Side-chain swaps in a nanobody against a Rap1a immunity protein domain

The site posed a problem of mixed chemistry: aromatic rings that favor nonpolar cover lay among acids and amides that are costly to bury without a polar partner. The target was a Rap1a immunity protein domain-containing protein from Alphaproteobacteria, possibly just one domain of it. Every structure and outcome here was computed, and none was measured.

Target sequence: MKKWFVLSFAVTGLILMSAAPGNAFFELGKTLKIKCSSDPNSYDRAFCLGYISGIADTLKDGNKINDFKACIPDDVIEEQILAVVREFLKENPGNLQYTADDLVAFAFQDAFPCQ

Starting nanobody: QVQLVETGGGLVQPGGSLKLSCAASGSIFRDSRMGWYRQAPGKQRELVATMIGDLALYSEDSVKGRFTISRDNAKNTVYLQMNSLKPEDTAVYYCNARNLTGSSEQYWGQGTQVTVSS

A model of the two together, with the target as the first chain:
Amino acid sequence: MKKWFVLSFAVTGLILMSAAPGNAFFELGKTLKIKCSSDPNSYDRAFCLGYISGIADTLKDGNKINDFKACIPDDVIEEQILAVVREFLKENPGNLQYTADDLVAFAFQDAFPCQ
Amino acid sequence: QVQLVETGGGLVQPGGSLKLSCAASGSIFRDSRMGWYRQAPGKQRELVATMIGDLALYSEDSVKGRFTISRDNAKNTVYLQMNSLKPEDTAVYYCNARNLTGSSEQYWGQGTQVTVSS
């Protein structure tokens, strides 16, 4: 009776999955700048418009984002909020490592202050 | 251990001035959006002014013309110069640091009382 011992090469527990801290944020200023500067018919431009419009709508509803508030007039259109965000990110390259929600909310408070 | 230390509060007459200071550790100062908040009695804490890098933002036009936020990177310190003080500016003023580079950590100072009264 031949007993075959299969030497299982132990898959070493040397896959050291360090628990990298989860990112608190999904979007950064640098990546949003790229997306907002993309071709108008691209998926990246559509992402940009959805992202900034979601923030703008939250602020228009009277809510704060990261303690920022803005008073965006009802006649402001999507093209205008895109222009605000594109110009802000272009003129502030030293801040693009920060989270996109903070940068966009800051930009909207600066452009549309409440009285 | 105290992470943020505010100084410069006090009692002042209407029209007077105060300068608040907030010293932070170098790692906190480098990695955070620094700002000033205030809480008047019976009110919620509200943003007064904040800086992202060298950019300053103010909560309201009435503050923007009278208050100035600034920073000294060599001293890891943020300042709030408050001019033309009014009784409605009476509050506890808090320094805040909100981490923006990989965590959602916030740090608050203990607060400094500002009282504007004749």

Numbering runs sequentially along each chain, without an antibody scheme. At the start, the binder's CDR2 loop laid I52, L55 and L57 across a largely nonpolar patch around the target's helical F106. The binder's R33, in CDR1, paired with target D102, while CDR3 reached target N66 and Y98. Each trial was built on the best design so far and compared with it, and its swaps were carried forward only if the prediction improved.

Trial 1. With T50E, G53R and L55R, all in CDR2, the design was far less likely to bind, by the model. Binder T50 had rested on target F68, L55 had covered target F88, N92 and F106, and G53 had grazed target N95 and Y98. The variant had no reliable docking position. Three new charges probably suited this aromatic surface badly, though their effects could not be separated.

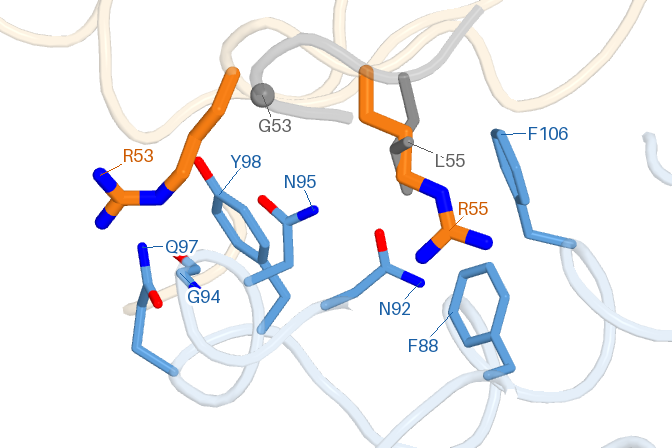
L55R and G53R, laid onto the earlier pose near target F88, N95, Y98 and F106, with old side chains gray, new ones orange and target residues blue. The close-ups each come from a single predicted structure, whose polar contacts are dashed; the text counts only contacts that most of the models share.

Trial 2. L57R in CDR2 and T101I in CDR3 gave a poorer predicted binder. Binder L57 had spanned target F68, F106, Q109 and D110. Arginine kept F106 and formed a salt bridge with D110, but gave up the rest. Binder I101 left target Y98 and only brushed F25 and Q97. The new charge pair apparently did not repay the packing lost at the two positions.

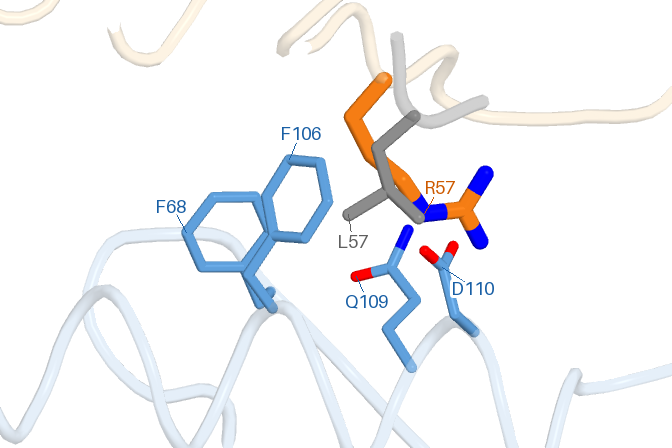
L57R beside target F68, F106, Q109 and D110.

Trial 3. The pair L55S and L100V was predicted to bind more tightly, and became the best design so far. In CDR2, serine kept target F106 but released F88 and N92, while binder T50 gained contact with F106. In CDR3, valine stayed on target Y98, left D102 and made a backbone-to-backbone hydrogen bond with T99. Smaller side chains may have let both loops settle differently, but neither swap could be credited alone.

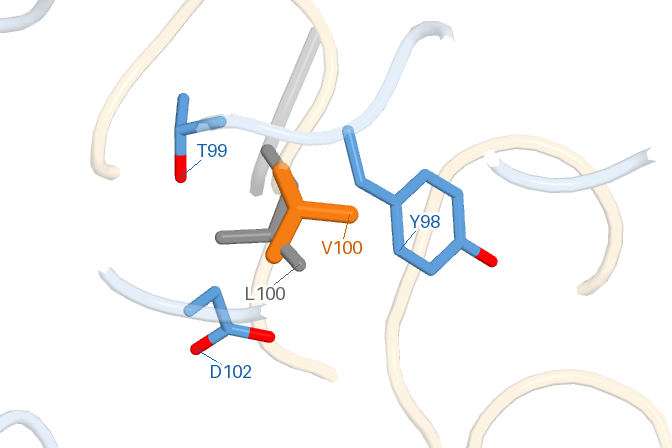
L100V beside target Y98, T99 and D102.

Trial 4. R98K and V100L, both in CDR3, were expected to hurt. Binder R98 had hydrogen-bonded to target N66, packed against it and formed a salt bridge with D102. Lysine retained only the hydrogen bond. Leucine regained packing on target D102 while holding Y98 and the backbone bond to T99, so the missing salt bridge was a plausible cost.

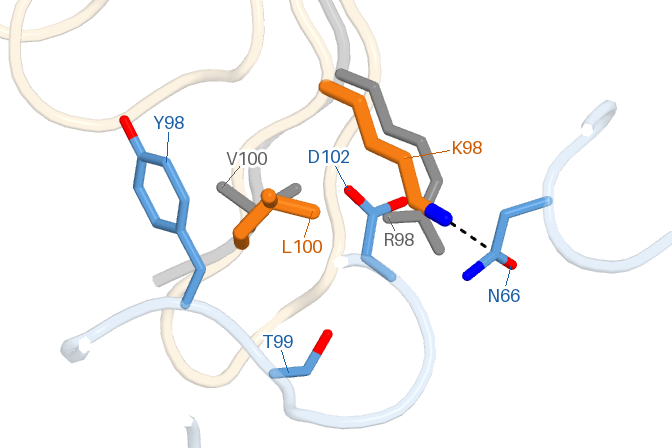
V100L and R98K beside target N66, Y98, T99 and D102.

Trial 5. Combining V100L with S104G in CDR3 gave a design expected to be a weaker binder. Leucine again reached target Y98 and D102, but this time the backbone bond to T99 disappeared. Binder position 104 merely skimmed target F25 as either serine or glycine. Losing the backbone bond may have mattered more than gaining side-chain contact.

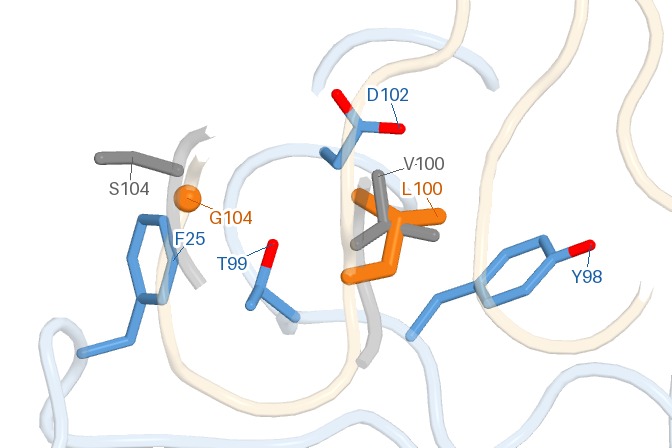
V100L and S104G beside target F25, Y98, T99 and D102.

Trial 6. After T50V, V100W and T101H, the design was predicted to bind far more weakly. Binder V50 covered target F68 and F106 just as threonine had. In CDR3, tryptophan spread over target L28, Q97 and Y98 but lacked the bond to T99, and histidine found no lasting partner. Binder I52 gained a backbone bond to target N95 yet lost L103. The bulkier loop may have disturbed the fit.

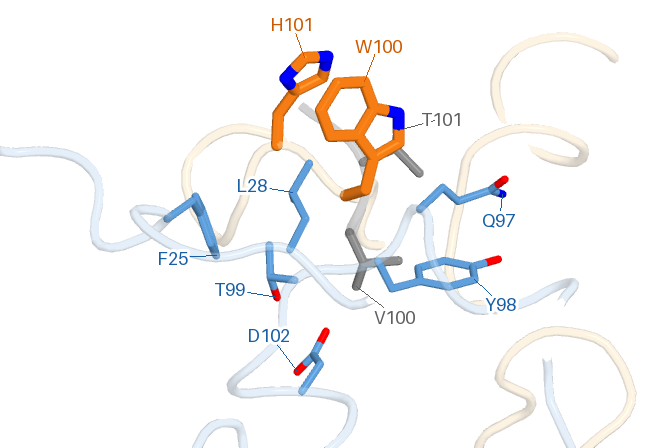
V100W and T101H beside target L28, Q97, Y98 and T99.

Trial 7. Y58T in CDR2 and T101S in CDR3 were expected to help, and both entered the best design so far. Binder Y58 had been only marginally in touch with target Q109, and threonine made no consistent contact. Binder S101 just grazed target Y98 and T99. The gains lay elsewhere: the backbone of binder R30 hydrogen-bonded to target Y98, while S55 and the backbone of I52 bonded to target N95, although I52 stopped packing on it. The benefit therefore seemed indirect.

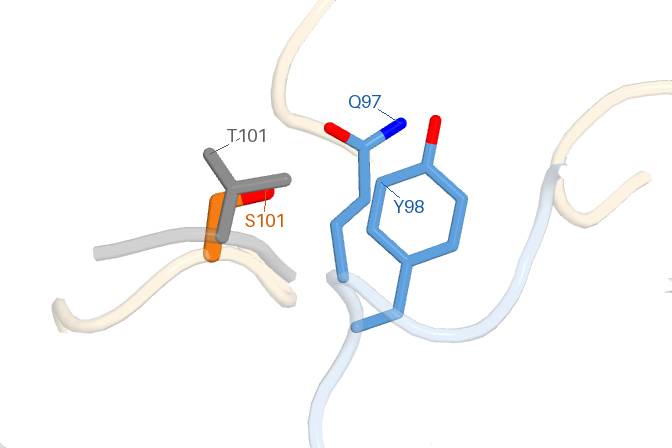
T101S beside target Q97 and Y98.

Trial 8. The CDR3 swaps V100L, S101T and S104G produced a better predicted binder, and all were kept. Leucine matched valine's latest contacts with target Y98, D102 and T99, threonine settled on Y98, and glycine had no steady partner. Binder I52 added packing on target N95 and D102, and framework D61 reached target Q115. Binder R33 lost packing on D102, and S55 lost its bond to N95. This design differed from that of trial 5 only by Y58T, so that swap was favorable in this setting despite making no lasting contact itself.

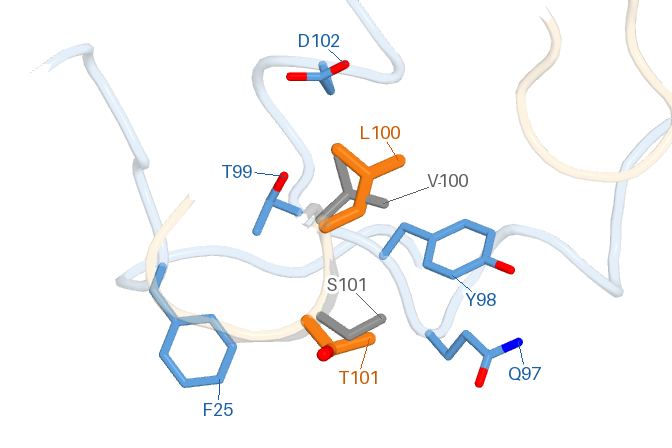
V100L and S101T beside target Q97, Y98, T99 and D102.

Trial 9. R33H with L100E left the design much less likely to bind, by the model. Binder R33 had bonded to the backbone of target N66, lain against F68 and paired with D102, and binder L100 had covered target Y98 and D102. No dependable pose emerged. Histidine is shorter than arginine and mostly neutral, so the swaps probably removed the acid's partner while bringing a repelling charge beside it.

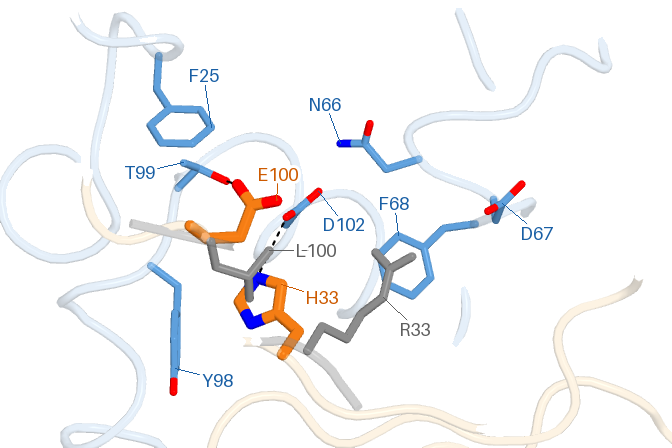
L100E and R33H beside target N66, F68, Y98 and D102.

Trial 10. A much poorer predicted binder came from L57Q, S59R and R98I. Binder L57 had bridged target F68 and F106, its CDR2 neighbor S59 had hydrogen-bonded to target Q109, and R98 had held target N66 and D102. The variant could not be placed with confidence. Putting an amide on the rings, enlarging the serine and removing a positive charge were all plausible causes.

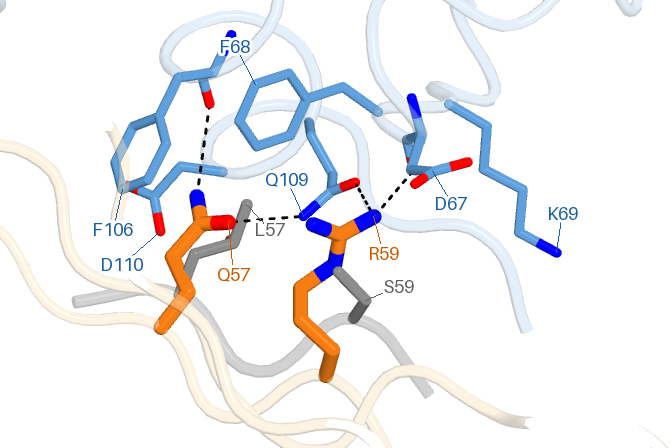
L57Q and S59R beside target F68, F106, Q109 and D110.

Trial 11. With R30S in CDR1 and R98K in CDR3, the design was expected to be a stronger binder, and it became the best design so far. Binder position 30 still bonded to target Y98 through its backbone, which needs no long side chain. Lysine shed its packing on target N66 but kept the hydrogen bond and, unlike in trial 4, the salt bridge with D102. That suggested lysine could serve here when it reached the acid, though the contacts did not explain the gain.

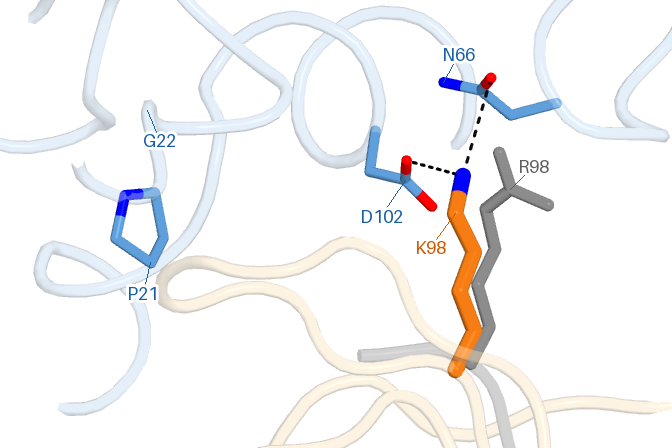
R98K beside target N66 and D102.

Trial 12. G53Y, L57I and L100E were expected to hurt greatly. Binder G53 had lain at the edge of target N95 and Y98, L57 on F68 and F106, and L100 on Y98 and D102. No trustworthy complex was predicted. As in trial 9, glutamate may have been repelled by target D102, but the added ring at 53 and altered branching at 57 could also have contributed.

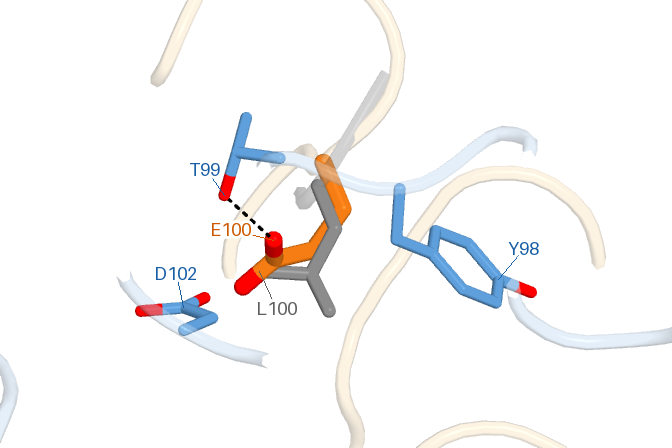
L100E beside target Y98, T99 and D102.

Trial 13. The CDR2 pair I52W and S55L was predicted to bind much more weakly. Binder I52 had nestled among target N95, Y98, D102, L103 and F106, while S55 by now touched target F88 and F106 and hydrogen-bonded to N92. The variant found no convincing pose. Leucine at 55 had been accommodated in the starting design, so crowding by tryptophan was the likelier, though unproven, cause.

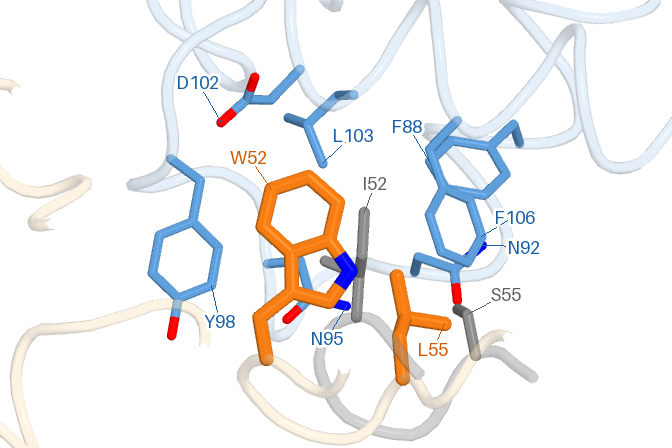
I52W and S55L beside target F88, N95, L103 and F106.

Trial 14. G53D and L57V made a far poorer predicted binder. Aspartate touched target G94 and bonded to the backbone of N95, while the shorter valine lost F68. Binder R33 and T101 gained packing on target D102 and Q97, respectively. However, hydrogen bonds vanished between binder S30 and target Y98, binder R33 and target N66, and binder I52 and target N95. The new contacts seemed to come at the price of a shifted interface.

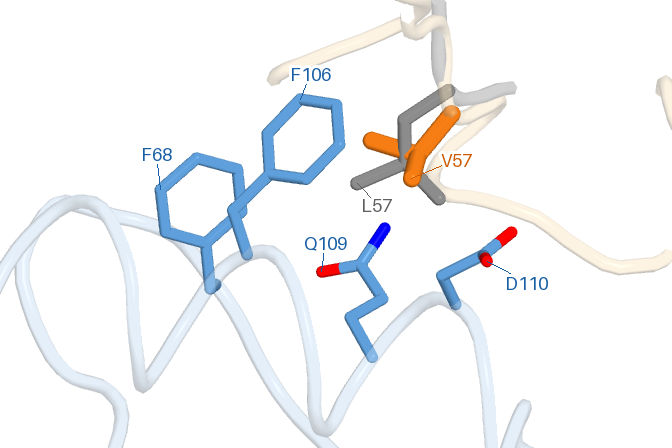
L57V beside target F68, F106, Q109 and D110.

Trial 15. On taking I52L and D54N in CDR2, the design was expected to be a much weaker binder. Leucine kept the backbone bond to target N95 and contact with Y98, L103 and F106, but no longer packed on N95 or D102. Binder S55 also slipped off target F88. Binder position 54 only brushed N95 either way. Isoleucine's shape may have mattered, as may the lost charge at 54, but the modest contact changes hardly explained so large a drop.

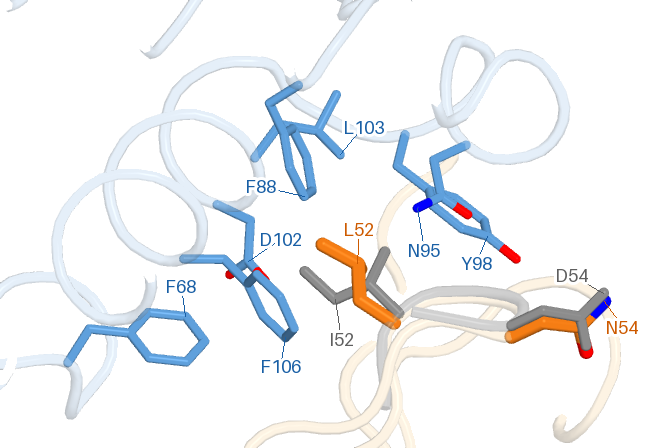
I52L and D54N beside target F88, N95, D102, L103 and F106.

Trial 16. By the model, R33Q with S55T was far less likely to bind. Binder R33 had linked target N66, F68 and D102, and S55 had fitted beside target F88, N92 and F106. The variant's placement was uncertain. Glutamine can donate hydrogen bonds but cannot form a salt bridge, which offered one explanation. Threonine's extra methyl group was not tested separately.

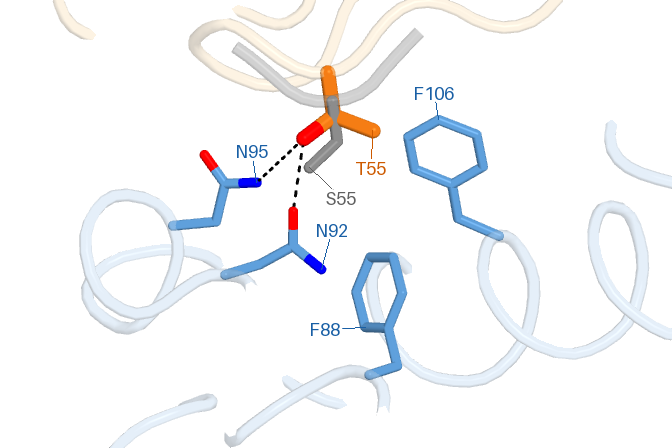
S55T beside target F88, N92, N95 and F106.

Trial 17. R33H and G53I together were expected to hurt severely. Binder R33 had supplied a charge to target D102, and G53 had passed close to target N95 and Y98. No credible pose remained. Beyond the weakened charge pairing, isoleucine may have strained CDR2, since glycine allows backbone angles that other residues resist.

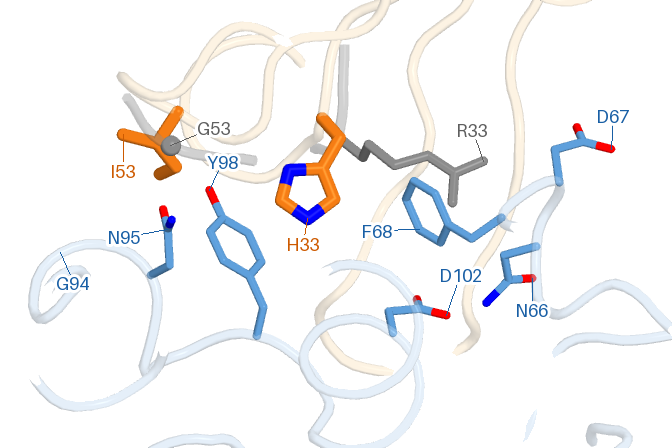
R33H and G53I beside target N66, N95, Y98 and D102.

Trial 18. The variant carrying R33K and S59Y was predicted to bind far more weakly. Binder R33 had engaged both target D102 and the N66 backbone, and S59 had bonded to target Q109. The model gave no secure arrangement for the variant. Lysine preserves the charge but lacks arginine's flat head with its several hydrogen-bond donors. Either that difference or tyrosine's bulk could have been responsible.

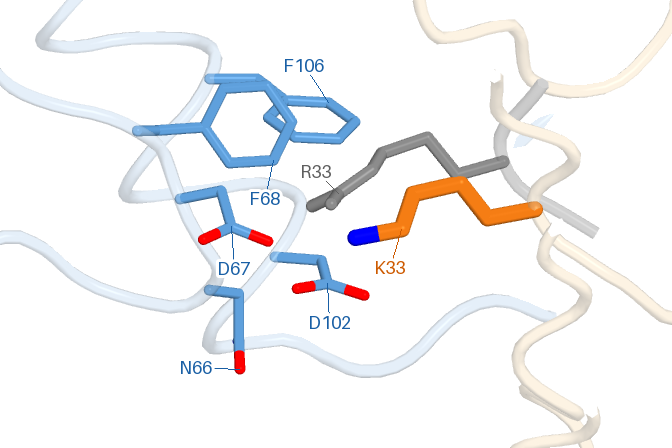
R33K beside target N66, F68, D102 and F106.

Trial 19. D31T in CDR1 and L57P in CDR2 yielded a much poorer predicted binder. Binder D31 had scarcely reached target Y98, whereas L57 had covered target F68, F106, Q109 and D110. The variant did not dock reliably. Proline has less reach and constrains the backbone, making it the more plausible cause.

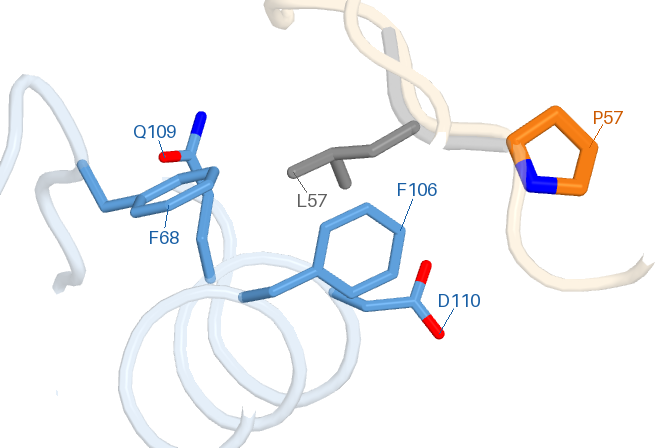
L57P, laid onto the earlier pose beside target F68, F106, Q109 and D110.

The best design overall came from trial 11 and carried R30S, L55S, Y58T, R98K and S104G. It was expected to be a far stronger binder than the start, and its interface was predicted with confidence.

Final nanobody: QVQLVETGGGLVQPGGSLKLSCAASGSIFSDSRMGWYRQAPGKQRELVATMIGDSALTSEDSVKGRFTISRDNAKNTVYLQMNSLKPEDTAVYYCNAKNLTGSGEQYWGQGTQVTVSS

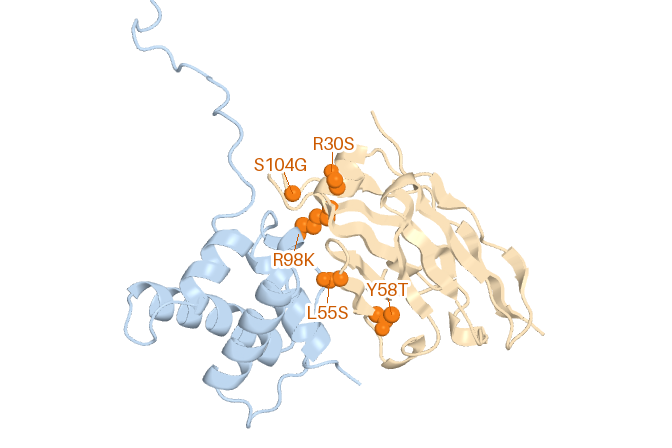
The whole final complex, with the target pale blue, the binder pale orange and side chains that differ from the start as orange spheres.

For this target, the predictions favored closely fitted aliphatic side chains on the aromatic patch: binder I52 among target Y98, L103 and F106, and L57 across F68 and F106, supported by T50. They favored positive charge at target D102, supplied by arginine at binder position 33 and lysine or arginine at 98, both positions also bonding to target N66. Leucine or valine at binder 100 covered target Y98, with a backbone bond to T99. Around this core, the preferred design had glycine at 53 and small serines at 55 and 59, bonding to target N92 and Q109. Its framework Y37 and L47 held target D67, and E60 paired with target K69.

The predictions disfavored replacing binder R33, I52, G53 or L57, enlarging S59, and placing an acid or tryptophan at 100. Those swaps always came with others, so they are patterns rather than isolated effects. In general, the predictions favored preserving the charge pairs and backbone hydrogen bonds over adding bulk.